Editing a minibinder against a Caulobacter MaoC domain dehydratase

The binder covers a stretch of beta strands and their flanking loops on a MaoC domain protein dehydratase from an unclassified Caulobacter. This surface mixes nonpolar patches with polar and charged side chains. Every structure and binding effect described here is a computational prediction, not a measurement.

Target sequence: MAGRYFDDWAVADRLAHEIRRTVTETDNLLFSVMTHNPQPLHLDVEAAKASEFGRILVNGTFTFALMIGLSVGDTTLGTLVANLGYDNLVMPAPVFIGDTMHAETEVTALKDSRSRPTAGLVTFTHRLLNQRDEVVCSCLRTALVRRRP

Starting binder, 71 residues: SEEDDTTPAGELRREKREHKEENPDVKEAYNESLKKILRKALKSPDVTPKAKAAARKAIENNEAHKFTSYI

Folding the sequences together gives this model.
């Protein structure tokens, strides 16, 4: 896996990232505790049973982090100067323990950087999908990406 | 914002803002793709009736990009 240089991206490029990842109870517990999120929906089986979901709801911020992480290896690994932001995060469907995630990325805009002539701005649309190919997370991401040396 | 445009971070924020201004169709295209995603979610057994109602409203009001039911 290796990231692409800015020069190698074109608008409408699409990637289906290779790695699939089953979400585990440990993932959800550790992420929620590490980030100090005490929501009973994520951590208390009895509260979750009483909720509209009927079972533990995986922490959405873990889901977001996983979506980005699954995209890194063949988008920006080794070519990223900086992440400039994430926008319009949407979680259209729940994630449960045992769901198997895979990610897609699309390039939706490119811009040369005037202040960083050895780099350019790339807008990615990121999507995370479950084992039924339902989208569970999506966002726009703006990255500052190196040009070819 | 513009008050910090003279710092290294401010220069990048300005360029990000300019990038968005130069590509107004990106947000519209993203919102259209989200409408398609939400329409599929309306048919999912895993999406609750309450979330389906919110999704219908987000589609109807052209606000799919603001839908955040499952955090």
């Amino acid at each position: 896996m290796a990231g692409r240089y800015f020069d190698d991206w074109a608008v409408a490029d699409r990637l289906a990232h290779e790695i699939r990842r089953t979400v585990t109870e440990t993932d959800n517990l550790l992420f929620s505790v590490m980030t100090h999120n005490p929501q009973p929906l994520h951590l208390d089986v009895e509260a979750a049973k009483a909720s509209e979901f009927g079972r533990i709801l995986v922490n959405g911020t873990f889901t977001f982090a996983l979506m980005i992480g699954l995209s890194v290896g063949d988008t920006t690994l080794g070519t990223l100067v900086a992440n400039l932001g994430y926008d319009n995060l949407v979680m259209p469907a729940p994630v449960f323990i045992g769901d198997t995630m895979h990610a897609e990325t699309e390039v939706t805009a490119l811009k040369d950087s005037r202040s960083r002539p050895t780099a350019g701005l790339v807008t990615f649309t990121h999507r995370l999908l479950n084992q039924r190919d339902e989208v569970v997370c999506s966002c726009l991401r703006t990255a500052l990406v190196r040009r070819r040396p | 914002s513009e008050e910090d445009d003279t710092t290294p971070a401010g220069e990048l924020r300005r360029e990000k803002r300019e990038h968005k201004e130069e590509n107004p169709d990106v947000k519209e295209a993203y919102n259209e793709s989200l409408k398609k995603i939400l329409r599929k979610a309306l048919k999912s057994p895993d999406v609750t009736p309450k979330a389906k109602a919110a999704a219908r409203k987000a589609i109807e009001n052209n606000e799919a990009h603001k839908f955040t039911s499952y955090i």

Each candidate is compared with the parent sequence, the best design so far. Edited residues always belong to the binder, and the partners they touch belong to the target.

The first candidate changes glutamate 11 to aspartate, aspartate 46 to tyrosine and asparagine 62 to aspartate. Glu11 and Asp46 form salt bridges with target Arg116 and Arg132 respectively; Asn62 has no steady partner. With these edits installed, the binder is predicted to be far inferior. It settles into no reliable position, so contacts cannot explain the loss.

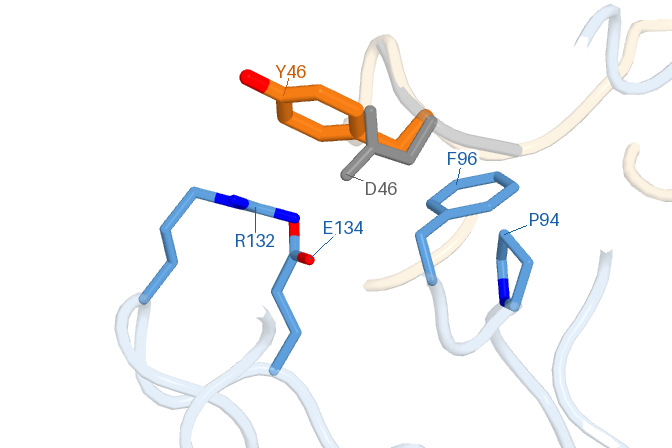
Aspartate 46 to tyrosine near target Phe96 and Arg132, with the old side chain gray, the new one orange and target residues blue. Here and below, any dashes link polar atoms that lie close in one sampled model; a bond that most other predictions lack is treated as absent in the text.

Next come glutamate 15 to asparagine, lysine 20 to asparagine and threonine 68 to valine. In the first helix, Glu15 hydrogen-bonds to the target's Ser113–Ser115 loop and Lys20 pairs with Asp87; Thr68 lacks lasting contacts. Once the edits are made, the modelled grip is far looser. The binder's placement is uncertain, perhaps because short, neutral asparagines cannot replace those charged anchors.

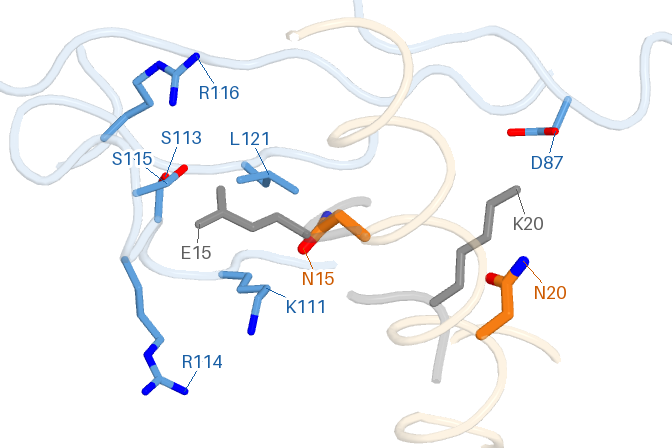
Glutamate 15 and lysine 20 to asparagine, overlaid on the parent's pose, near target Asp87, Ser113 and Ser115.

Valine 47 to glutamate and tyrosine 70 to phenylalanine alter loop residues that both touch target Ala93, with Tyr70 also against Phe53, Pro92 and Pro94. In the prediction, this binder holds the target less firmly. Phe70 gains Met91 but loses Phe53 and Pro92, while Glu47 puts a charge against nonpolar Ala93. Either could be costly.

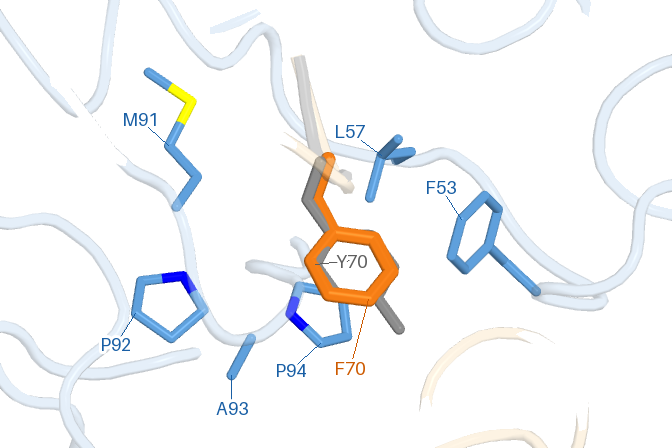
Tyrosine 70 to phenylalanine near target Phe53, Met91 and Pro94.

Another candidate combines proline 8 to arginine, glutamate 18 to alanine, alanine 41 to arginine and valine 47 to alanine. Pro8's backbone hydrogen-bonds to target Arg116, Glu18 grazes Lys111, Ala41 grazes Pro92 and Val47 rests on Ala93. The edits are expected to weaken the complex. Arg41 reaches Ala93, but neither new alanine keeps contact, and Arg8 may repel nearby Arg116.

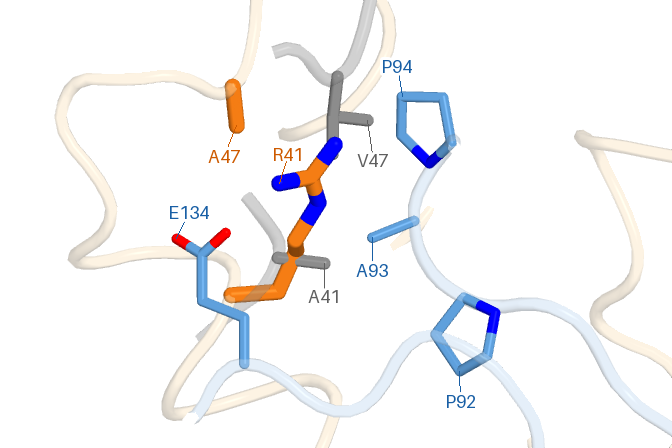
Alanine 41 to arginine and valine 47 to alanine near target Pro92 and Ala93.

Consider lysine 16 to tyrosine, histidine 65 to aspartate and isoleucine 71 to valine. Lys16 lies on target Leu84 and Thr142 and pairs with Asp87, His65 touches Asn88, and Ile71's backbone bonds to His42. Compared with the parent sequence, this set is predicted to enhance affinity, and it is kept. Tyr16 extends the packing to Gly85 and hydrogen-bonds to Asp87, Asp65 hydrogen-bonds to Asn88, and Val71 retains the backbone bond. A flat ring with a polar tip plausibly suits this strand, though credit cannot be divided.

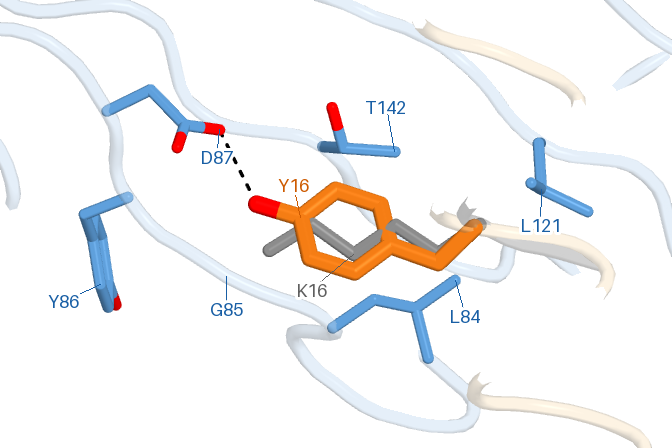
Lysine 16 to tyrosine near target Leu84, Gly85 and Asp87.

Glutamate 2 to aspartate accompanies histidine 19 to phenylalanine. Glu2 has no regular partner, while His19 sits among target Ala109, Leu110, Lys111 and Leu121 and hydrogen-bonds to Thr123. With both installed, the binder is computed to be superior and becomes the parent sequence. Phe19 trades the hydrogen bond for packing against Thr123 and Thr142. Since Asp2 stays free, the nonpolar ring's fit is the likelier cause.

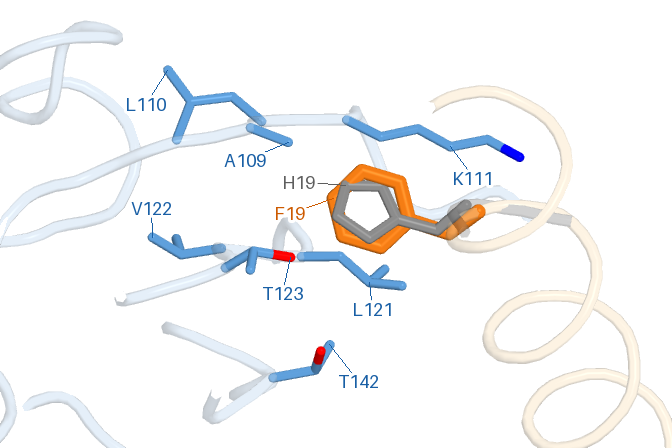
Histidine 19 to phenylalanine near target Ala109, Leu121 and Thr123.

Now take leucine 12 to phenylalanine, valine 26 to serine and serine 44 to threonine. Leu12 touches target Leu84 and Leu144, Val26 touches Thr108 and Leu140, and Ser44 hydrogen-bonds to Glu134. Once edited, the binder is predicted to grip far more loosely. Phe12 keeps its partners, Ser26 bonds to Thr108 but leaves Leu140, and Thr44 merely leans on Glu134. Lost nonpolar packing and the lost hydrogen bond may both matter.

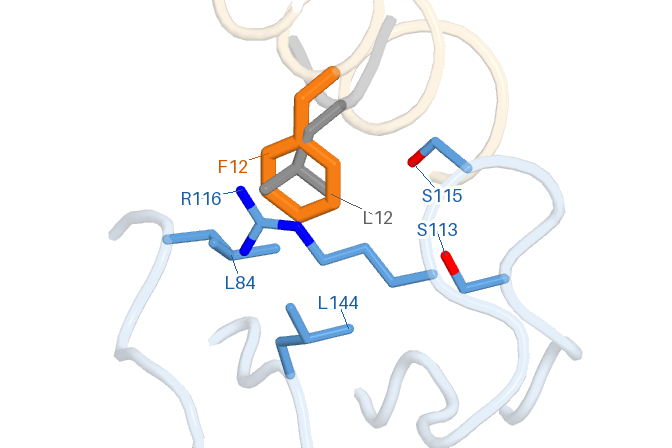
Leucine 12 to phenylalanine near target Leu84 and Leu144.

Leucine 12 to phenylalanine returns with serine 69 to glutamine and valine 71 to isoleucine. Ser69 hydrogen-bonds to the backbone of target Met91, and Val71 bonds to His42. The modelled binder holds on less firmly. Phe12 adds Ala82 and Arg116, and Ile71 shifts to Gly60 and Met91, but Gln69 only brushes Met91. The added contacts may not repay the broken bonds.

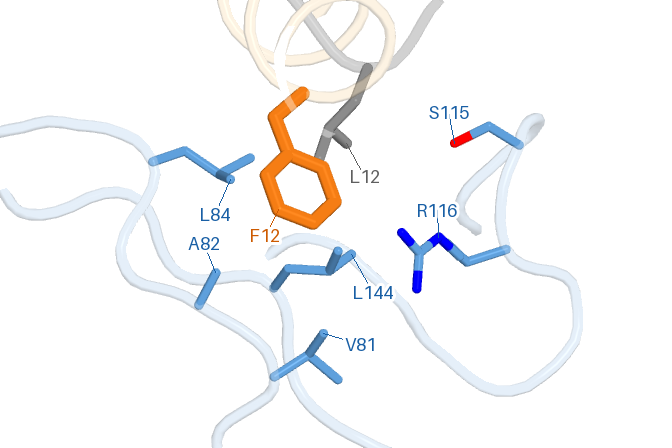
Leucine 12 to phenylalanine near target Ala82, Leu84 and Arg116.

In the second helix, lysine 27 to histidine joins lysine 40 to arginine. Lys27 skims target Asn88, and Lys40 bonds to the backbone of Asp133. The pair is expected to weaken the complex. His27 hydrogen-bonds to Asn88 and Arg40 switches to a salt bridge with Glu134, so the contacts offer no clear explanation.

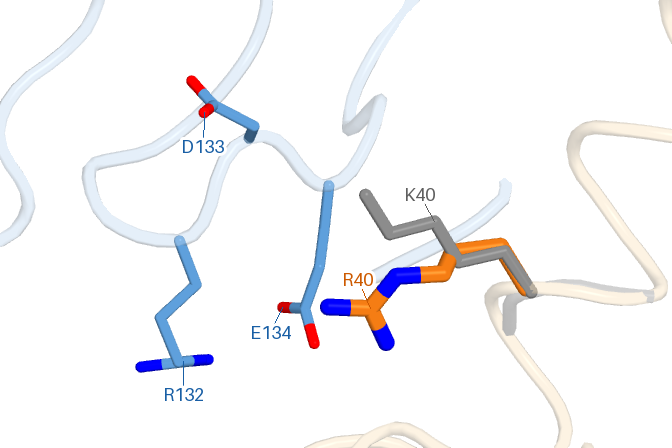
Lysine 40 to arginine near target Asp133 and Glu134.

The next candidate changes asparagine 23 to histidine, aspartate 46 to tyrosine and alanine 51 to methionine. Asn23 touches target Ala109, Asp46 pairs with Arg55 and Arg132 but lies near acidic Asp99 and Glu134, and Ala51 is unengaged. These edits are predicted to enhance affinity and are carried forward. His23 keeps Ala109, Tyr46 rests on Arg132, and Met51 reaches Phe53, Ala93 and Pro94. New hydrophobic packing and relieved repulsion may both help. Tyr46 also appears in the first candidate, a reminder that a group's outcome does not judge each member.

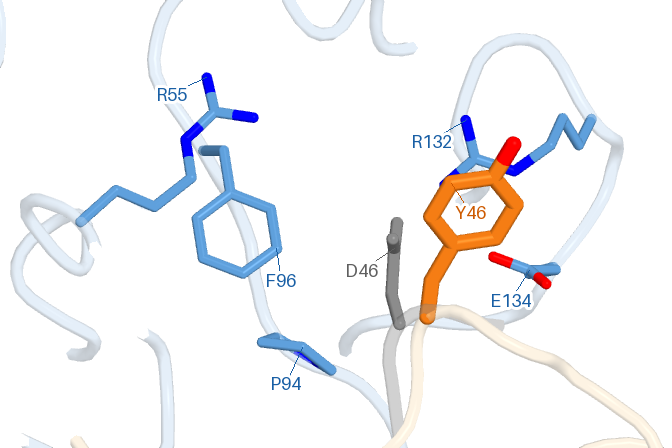
Aspartate 46 to tyrosine near target Arg55, Arg132 and Glu134.

Glutamate 18 to lysine, isoleucine 37 to methionine and lysine 50 to proline follow. Glu18 now pairs with target Arg114, Ile37 touches Pro92 and Val135, and Lys50 touches Glu52. The computed hold is far less firm. Met37 exchanges Pro92 for Arg127, Lys18 probably repels Arg114, and Pro50, still against Glu52, may disturb the third helix.

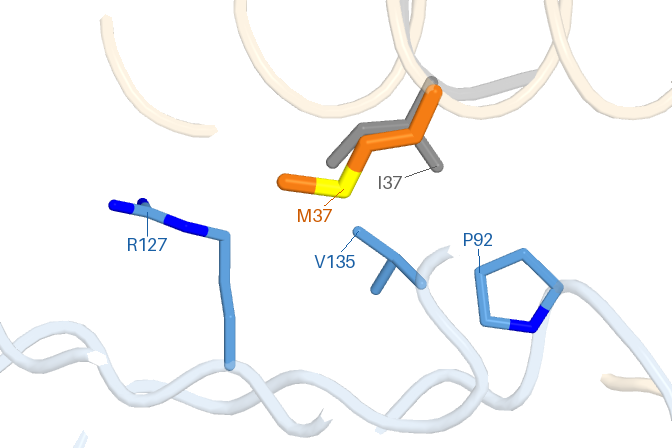
Isoleucine 37 to methionine near target Pro92, Arg127 and Val135.

Glutamate 18 to proline and valine 26 to arginine replace the partners of target Arg114 and of Thr108 and Leu140. The complex is predicted to be much weaker. Pro18 loses the salt bridge, and Arg26 leaves Leu140 for Val11, Ala109 and the Thr108 backbone. Contacts shift along the first helix, suggesting that proline or the bulky arginine displaces it.

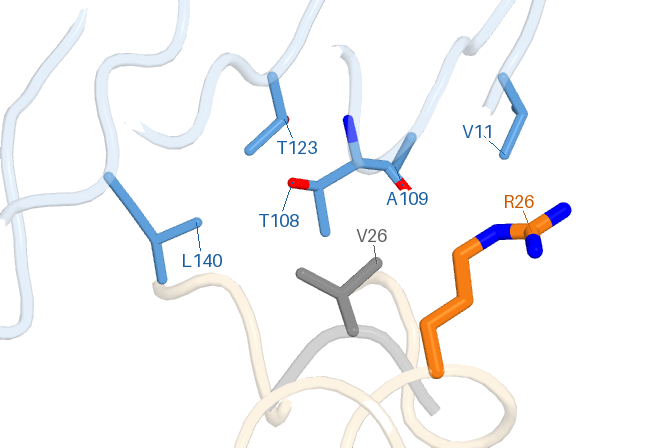
Valine 26 to arginine near target Val11, Thr108 and Leu140.

Another candidate carries lysine 27 to leucine, glutamate 28 to lysine, threonine 68 to proline and serine 69 to alanine. Here Lys27 hydrogen-bonds to target Asn88 and Ser69 to Met91; the others lack stable partners. With these installed, the binder is predicted to be superior and becomes the parent sequence. Pro68 makes a backbone-to-backbone hydrogen bond with Met91, and Ala69 nestles against Leu89 and Met91, while Leu27 and Lys28 make little or no contact. Proline may hold this loop in a shape that fits.

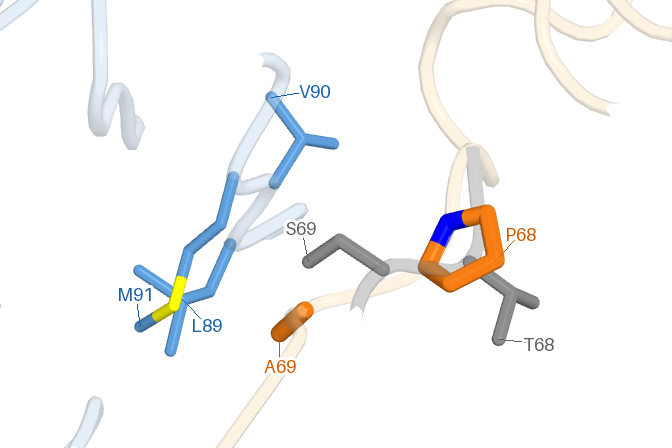
Serine 69 to alanine and threonine 68 to proline near target Leu89 and Met91, with the earlier binder overlaid on the new pose.

Valine 26 to isoleucine is paired with tyrosine 30 to alanine. Val26 touches target Thr108 and Leu140, while Tyr30 covers Thr125 and Leu140 and hydrogen-bonds to Asn88, Ser138 and Cys139. Once both edits are made, the modelled grip is far looser. Ile26 swaps Leu140 for Ala109, and Ala30 retains only Leu140. Losing the tyrosine's network is the likely main cause, though it is not tested alone.

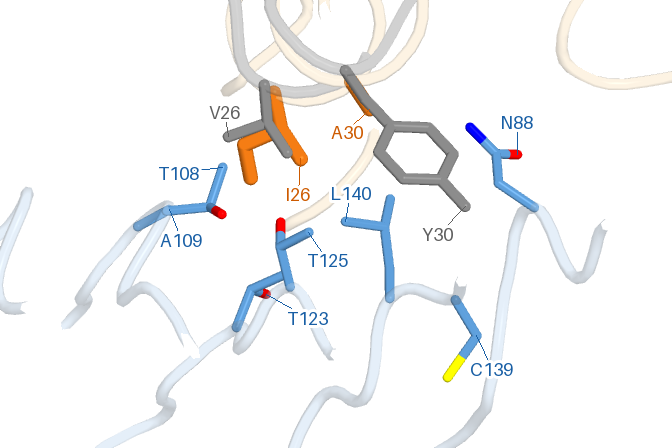
Tyrosine 30 to alanine and valine 26 to isoleucine near target Asn88, Thr108 and Leu140.

Next are serine 33 to tryptophan, tyrosine 46 to glutamine and lysine 50 to histidine. Ser33 grazes target Arg127, Tyr46 touches Arg132 and Lys50 touches Glu52. The binder is computed to hold about as firmly, and the parent sequence stays. Trp33 spreads over Arg127, Val135 and Ser138, Gln46 adds a hydrogen bond to Arg55, and His50 keeps Glu52. The extra contacts bring no evident net gain.

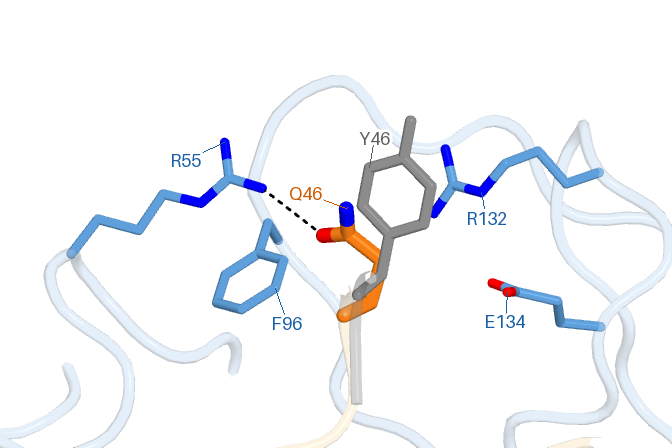
Tyrosine 46 to glutamine near target Arg55 and Arg132.

Proline 45 to glutamate comes with two reversions, tyrosine 46 to aspartate and methionine 51 to alanine. Pro45 is unengaged, Tyr46 touches target Arg132, and Met51 covers Ala93 and Pro94. The edits are expected to weaken the complex. Asp46 regains its salt bridges but sits near Glu134, Glu45 and Ala51 find no steady partner, and binder Pro68 loses its backbone bond. The restored charge pairs apparently cannot offset these costs.

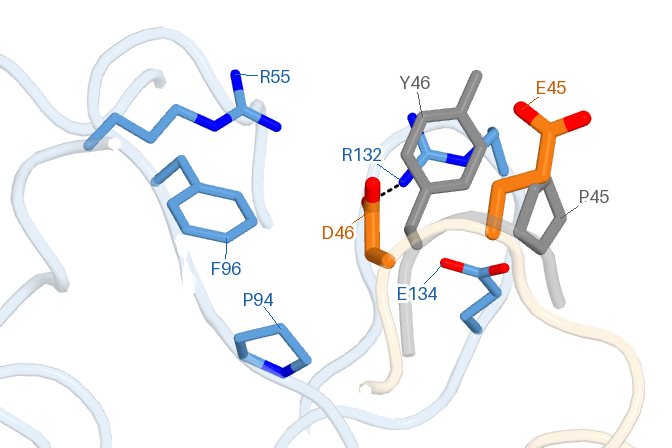
Tyrosine 46 to aspartate and proline 45 to glutamate near target Arg55, Arg132 and Glu134.

The best design is the candidate that introduces Pro68, and it is predicted to bind far better than the start. It carries Asp2, Tyr16, Phe19, His23, Leu27, Lys28, Tyr46, Met51, Asp65, Pro68, Ala69 and Val71.

Final sequence: SDEDDTTPAGELRREYREFKEEHPDVLKAYNESLKKILRKALKSPYVTPKMKAAARKAIENNEADKFPAYV

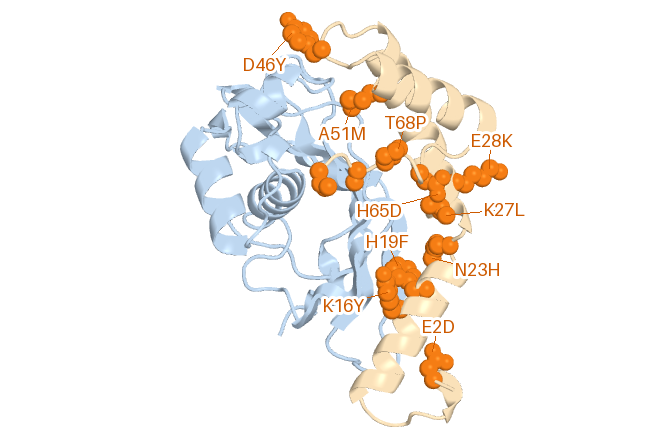
The final complex, with the target pale blue, the binder pale orange and side chains that differ from the start as orange spheres.

The predictions favor aromatic side chains on the target's strands: tyrosine at binder positions 16 and 30, where hydrogen bonds are available, and phenylalanine at 19. Around them, they favor leucine at 12, valine at 26, glutamates at 15 and 18 for the target's Ser113–Ser115 loop, and lysine at 20 for Asp87. The target's Leu89–Pro94 stretch appears to suit nonpolar binder residues such as Ile37, Val47, Met51, Pro68 and Ala69, with Asp65 bonding to neighboring Asn88. Because the edits come in groups, these preferences remain inferences. The predictions discourage positive charges near target Arg114 and Arg116, polar replacements on nonpolar patches, and trimming side chains that anchor hydrogen-bond networks.